Minibinder design against the DZIP3-like HEPN domain-containing protein of Clytia hemisphaerica

Target sequence: MNRSIEKLINDIQFWLRLATFLHEPIKLFLIWILHNLGNDPSYNGLPQNPQLLFQELSTPANQKKINRLKGKVLKQDQLDLLLPPNGNATDSSTFDVTLLCILIRNFTTIPAPMNGWSDKNPPAHDLSIAAFVIRAREWRNFVHHTDPDNITQAIFNQKWLEGEQIINNFGYTFPTAQLQTQSLDPSQDAVLKSLQQYINEIKKLKSQIKTIQKKPAGMNLLTLF

Starting binder sequence: MMTREEIKEKFFSKIRKAQEKYDAKDEAEKSDGSLENLERRLKRVERLVAFIILILILYIRMI

Structure prediction before any mutation:
């Protein structure tokens, strides 16, 4: 039991690094696709300027799309990000990977992938923009749904490479090697260091308890005789 | 509605508060070497570790 907890703590740093990859390179790649479409001028995307994005989403055509998606694909909190009730600006940097994938699928002219948008595992030879959007979504789902206990060094290395292979397309670049080795956020690092210290304290307390329990559990007159 | 930094502060402040409470209780009890006290301290640190791990899991799934 304690060995399982120690393993979990030792693997949590890999999990935190994958979460960083998700919220930086993966998210930024999808934002770039949403607004720039891999630098392909034949596709229509959404404007990045927050006022123009709000105006675009407010058009009758896009309001009709939003109404069709409401309650099916789009939840109320996502709708509030798209069209803030007290504002006239939409900030795409606030979108998560799930919302970005919904917007790329439904509000751009990017063609569907080879086996359609519903296939979670596009064939390896499908190199379309949409196939990599699906691969990014499924990469995110791995991070969100995998137990930290499953994030070994080998799985971390594999998923990091997969993440790089997803984003290194269509002219997009990100310095992922630097991100892989840099220090964790100070708050995260402090917590990991504290967890190691607490594990050491658990070991110390267990050893002290074991030492006391090796002494006679109770002395009675029968054992003296 | 909450920024990523606000979410981070929400979760990590819960960890800090739990650590402060633990530190205060452990400081008060660490000189007592009785078996009963050692077992109590062991349970307390094990509960703290489990709580921190739970908060980290929730944090990752929220962001």
């Amino acid at each position: 039991m304690n060995r399982s907890i120690e393993k979990l703590i030792n693997d949590i740093q890999f999990w935190l690094r994958l979460a960083t990859f998700l919220h930086e390179p993966i998210k930024l790649f999808l934002i770039w696709i949403l607004h720039n479409l891999g630098n392909d001028p034949s596709y229509n995307g959404l404007p990045q300027n927050p006022q123009l994005l709000f105006q675009e989403l407010s058009t009758p055509a896009n309001q009709k799309k939003i109404n069709r998606l409401k309650g099916k694909v789009l939840k109320q909190d996502q709708l509030d990000l798209l069209l803030p009730p007290n504002g006239n600006a939409t900030d795409s940097s606030t979108f998560d990977v799930t919302l970005l994938c919904i917007l790329i699928r439904n509000f751009t002219t990017i063609p569907a992938p080879m086996n359609g948008w519903s296939d979670k595992n596009p064939p390896a030879h499908d190199l379309s923009i949409a196939a990599f959007v699906i691969r990014a979504r499924e990469w995110r789902n791995f991070v969100h749904h995998t137990d930290p206990d499953n994030i070994t060094q080998a799985i971390f290395n594999q998923k990091w490479l997969e993440g790089e292979q997803i984003i290194n397309n269509f002219g997009y670049t990100f310095p992922t090697a630097q991100l892989q080795t840099q220090s964790l956020d100070p708050s995260q690092d402090a917590v990991l260091k504290s967890l190691q210290q607490y594990i050491n304290e658990i070991k110390k307390l267990k050893s002290q308890i074991k030492t006391i329990q090796k002494k006679p559990a109770g002395m009675n007159l029968l054992t003296l005789f | 509605m909450m920024t990523r930094e606000e979410i981070k502060e929400k979760f990590f402040s819960k960890i800090r508060k739990a650590q402060e409470k633990y530190d205060a209780k452990d400081e008060a009890e660490k000189s007592d070497g009785s078996l009963e006290n050692l077992e109590r301290r062991l349970k307390r640190v094990e509960r703290l570790v489990a709580f921190i791990i739970l908060i980290l899991i929730l944090y990752i799934r929220m962001i």

All structures and binding effects here are computed, not measured.

Trial 1. When L38Q, R41H and I63L are applied, predicted binding stays about the same. In the binder's second helix, Q38 keeps contact with target I209 but not Q208, and H41 rests against target E201 and L205 without arginine's salt bridge. At the C-terminus, L63 leaves target H23. A new salt bridge from binder E46 to target K206 may offset these losses. The mutations are not kept.

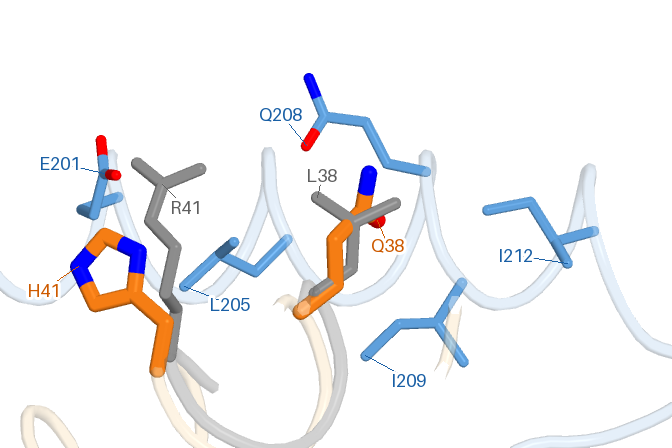
L38Q and R41H near target E201, L205, Q208 and I209, with old side chains gray, new ones orange and target residues blue. In every panel, a dashed line is a polar contact in that particular model; the description keeps to bonds found in a majority of the models.

Trial 2. Relative to the parent sequence, the M1Y, L38S, V49L variant is expected to bind about the same. N-terminal Y1 lies against target L81, and S38 still reaches target I209, again suggesting that position 38 does not need leucine. Midway along the second helix, L49 keeps target L195 and exchanges Y198 for I5. The parent sequence stays.

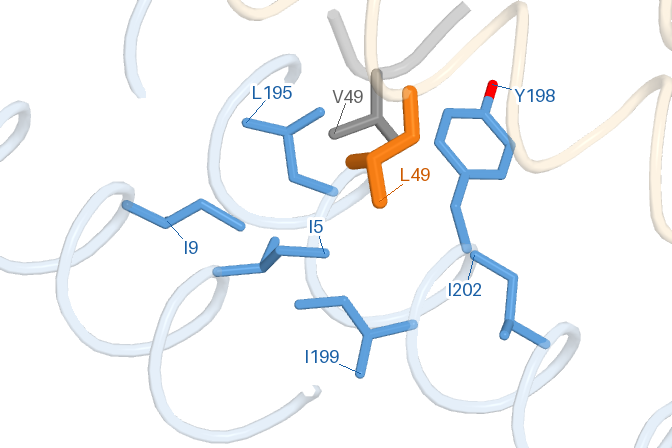
V49L among target I5, L195, Y198 and I202.

Trial 3. Carrying I52L, the binder is predicted to bind like the parent sequence. Both isomers sit against target L195 and Y198, so this hydrophobic site appears indifferent to where the side chain branches. I52 is retained.

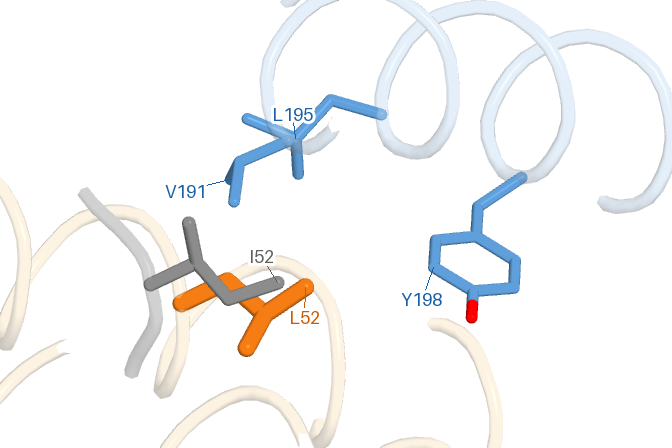
I52L beside target V191, L195 and Y198.

Trial 4. With V45S, V49F and L56H applied to the second helix, predicted binding weakens sharply. S45 keeps target I202 but loses Y198. F49 reaches target I5, L8, I9 and I199 as well as L195, while H56 sets a polar ring against target L16 and V191. Polar groups on this greasy face, or crowding by phenylalanine, could be responsible. All three are discarded.

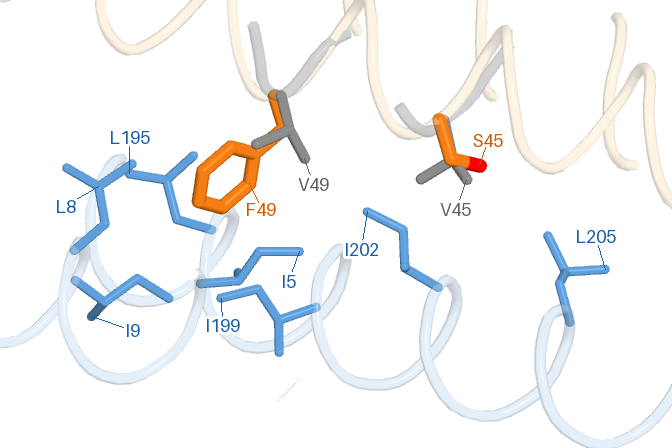
V49F and V45S with target I5, L8, I9, L195, I199 and I202.

Trial 5. Relative to the parent sequence, I60V is predicted to bind better. Near the end of the second helix, isoleucine contacts target W15 and L16, whereas valine contacts W15 and A19. Binder L56 also gains W15. Removing one carbon plausibly lets the helix settle more snugly against the tryptophan. I60V joins the parent sequence.

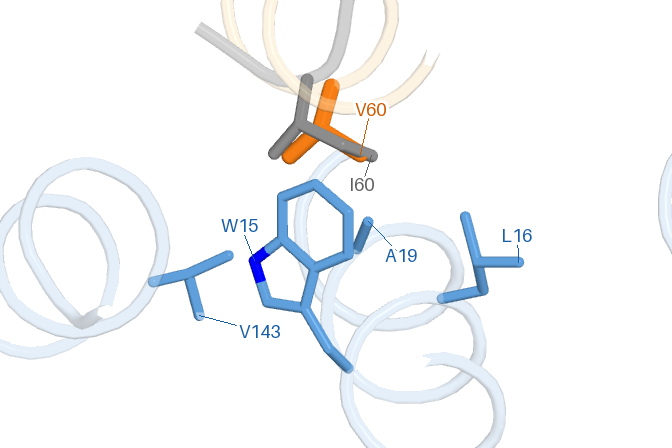
I60V beside target W15, L16 and A19.

Trial 6. Carrying L56F, I57E and V60M, the binder is expected to bind worse than the parent sequence. F56 gives up target W15 for I12, L16 and Q188. E57 keeps target W15 but loses P148, and the longer M60 adds target L16. The extra bulk may undo the fit around W15, though the acid at 57 could also contribute. None is kept.

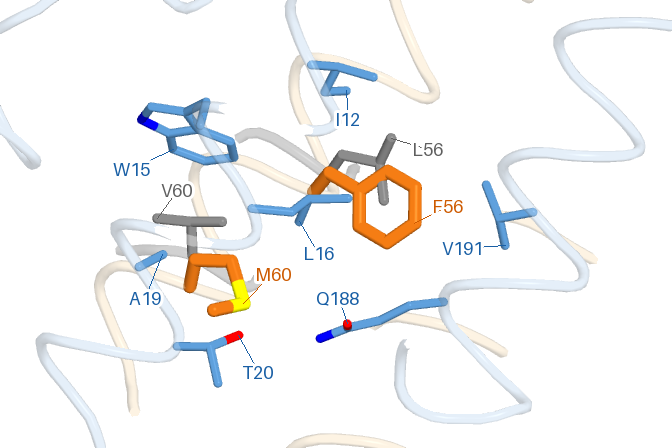
V60M and L56F among target I12, W15, L16, A19, Q188 and V191.

Trial 7. When S34L, L48M and V60L are applied, the modelled interaction weakens. Loop position 34 has no lasting target contact with either residue, and M48 meets target Y198 as leucine does. L60 shifts from target A19 to L16, resembling the original isoleucine. Binder L56 loses target W15, and binder R61 loses its hydrogen bond to the target H144 backbone. Position 60 is the likeliest cause, although it is not tested alone here. The parent sequence stands.

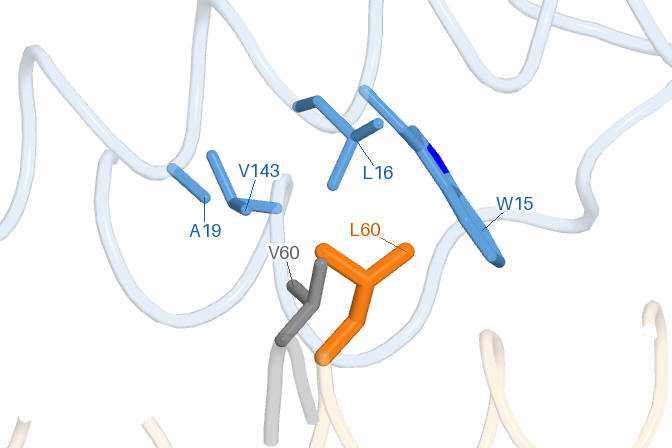
V60L next to target W15, L16 and A19.

Trial 8. Relative to the parent sequence, the F12N, D26G, L56I variant is predicted to bind worse. In the first helix, F12 covers target S187, Q188 and V191, but asparagine offers only a hydrogen bond to S187. G26 removes an acid near target E201, though glycine tends to destabilize helices. I56 trades target W15 for I12. Any of these could carry the cost, and all are dropped.

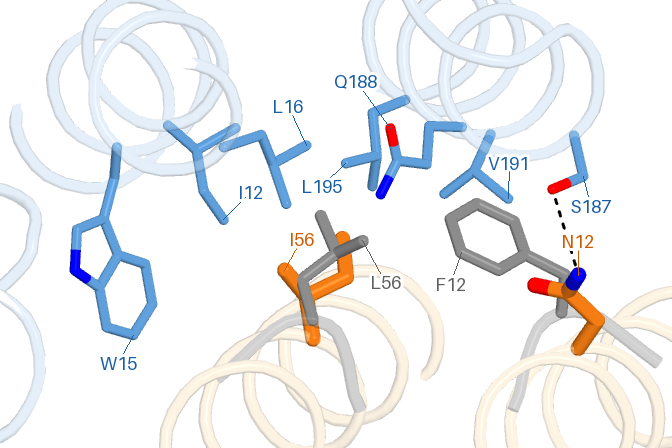
L56I and F12N with target I12, W15, S187, Q188 and V191.

Trial 9. Carrying N37T, the binder is predicted to bind like the parent sequence. This second-helix position makes no sustained contact with the target before or after, which fits the lack of effect. N37 stays.

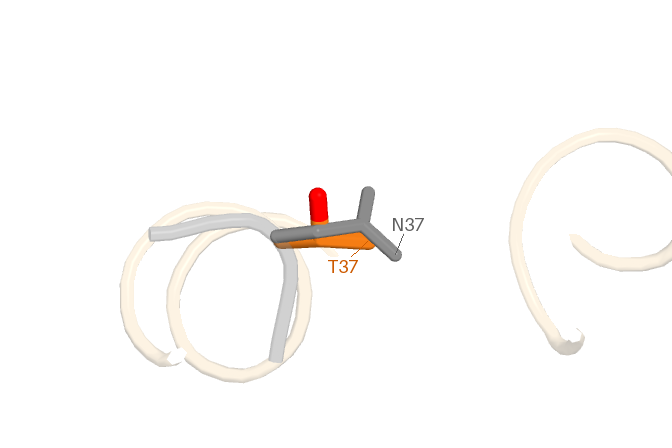
N37T, with no target residue close enough to be drawn.

Trial 10. When K8H, F12L and V45L are applied, predicted binding weakens. In the first helix, H8 only grazes target D185, losing lysine's salt bridge, and L12 holds target S187 but not Q188 or V191. L45 adds target E201 to its contacts, while binder Q19 and Y22 stop packing against target Y198. The first helix seems to loosen along its length, and the set is rejected.

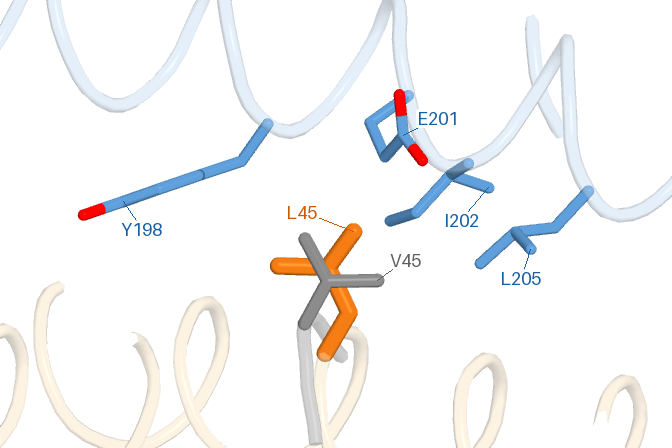
V45L among target Y198, E201, I202 and L205.

Trial 11. Relative to the parent sequence, the K8A, F12L, I52V variant is expected to bind worse. A8 cannot reach target D185, L12 merely brushes target S187 and V191, and the shorter V52 keeps target L195 but loses Y198. As in trial 10, the lysine and phenylalanine go together, so their individual worth is unresolved. The parent sequence is unchanged.

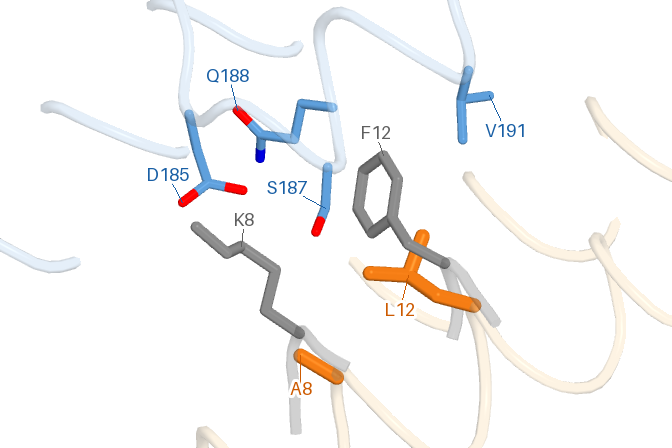
F12L and K8A opposite target D185, S187, Q188 and V191.

Trial 12. Carrying Q19V, I57K and I63Q, the binder is predicted to bind better than the parent sequence. First-helix V19 gives up hydrogen bonds to target S194 and Y198 but still lies against Y198, which now hydrogen bonds to binder D23. K57 preserves contact with target W15 and P148, presumably through its aliphatic stem. Q63 stays on target H23 and adds packing and a hydrogen bond with target K27, suiting this polar edge. The credit cannot be divided, and all three are carried forward.

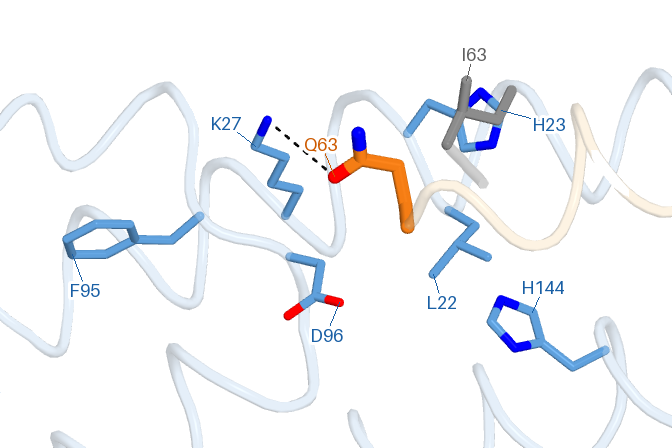
I63Q near target H23 and K27.

Trial 13. When D26N is applied, predicted binding is essentially unchanged. The neutral amide removes the like-charge pairing with target E201 and touches it only lightly, but binder R41 loses its salt bridge to that same glutamate. The two effects may cancel, or both may be minor. D26 remains.

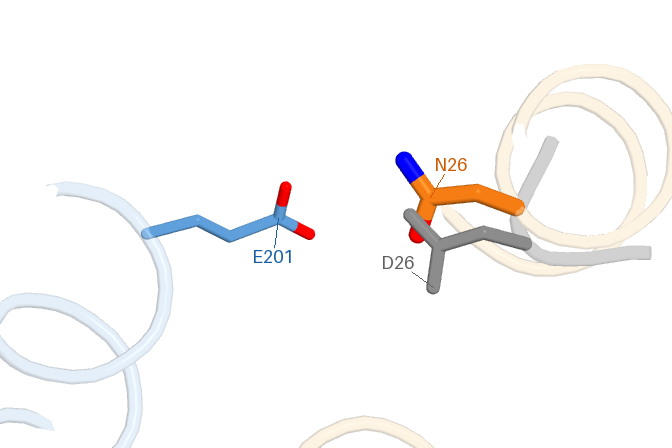
D26N beside target E201.

Trial 14. Relative to the parent sequence, V60Y is predicted to bind far worse. Tyrosine keeps target W15 and A19, adds L16 and hydrogen bonds to Q188, while its backbone hydrogen bond moves from target H23 to H144. Binder F12 loses target Q188, and binder I53 loses target L195. The ring probably forces the helix out of position, consistent with the poorer predictions for isoleucine, methionine and leucine here. V60 is retained.

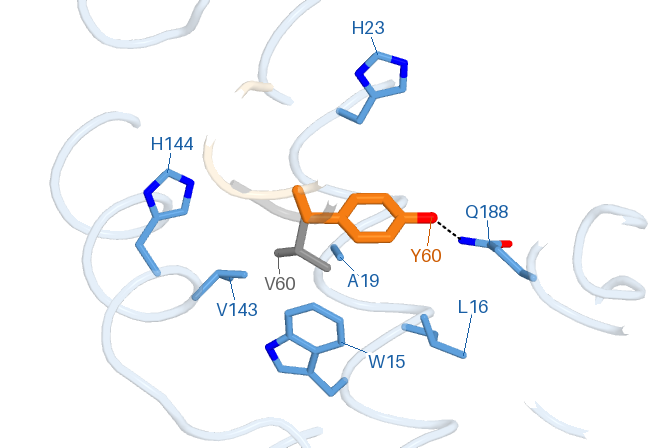
V60Y among target W15, L16, A19, H23, H144 and Q188.

Trial 15. Carrying L35H, L42Y and E46V, the binder is expected to bind like the parent sequence. At the start of the second helix, H35 keeps target I212 but loses I209 and Q213. Y42 matches leucine's contacts with target I202, L205, K206 and I209. V46 stays on target I202 without the salt bridge to K206. This region appears tolerant, and the mutations are not adopted.

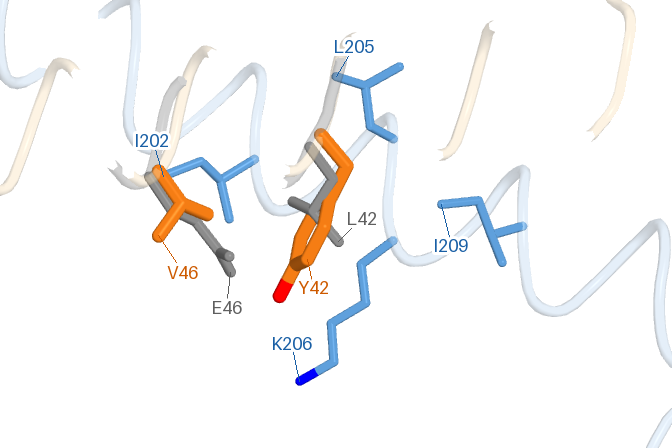
L42Y and E46V along target I202, L205, K206 and I209.

The best design comes from trial 12 and carries Q19V, I57K, I60V and I63Q. It is predicted to bind far better than the starting binder, with a confidently modelled interface.

Final binder sequence: MMTREEIKEKFFSKIRKAVEKYDAKDEAEKSDGSLENLERRLKRVERLVAFIILILKLYVRMQ

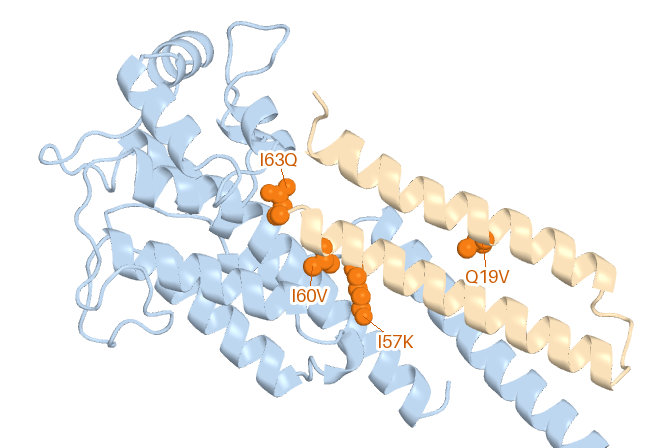
The final complex, with the target pale blue, the binder pale orange and the side chains that differ from the start as orange spheres.

The predictions favor a mostly hydrophobic face running along the target helix from V191 to I209 and extending onto target W15 and A19. Binder position 60 gives the clearest lesson: small, branched valine beats every larger residue tried. Binder V45, V49, I52 and L56 line the middle of the interface, and leucine is tolerated at 49 and 52. Variants that alter 45 or 56, or put phenylalanine at 49, all fare worse in the predictions, though always alongside other mutations.

With the same caveat, the models favor keeping binder K8 against target D185 and aromatic F12 over target S187, Q188 and V191. They also favor, as a set, binder V19 on target Y198, K57 across target W15 and P148, and Q63 at target H23 and K27. Binder positions 26, 35, 37, 38, 41, 42 and 46 accept some substitutions without predicted gain. Avoid bulk at 60, be wary of polar residues in the middle of the hydrophobic face, and do not assume that extra contacts mean a better fit.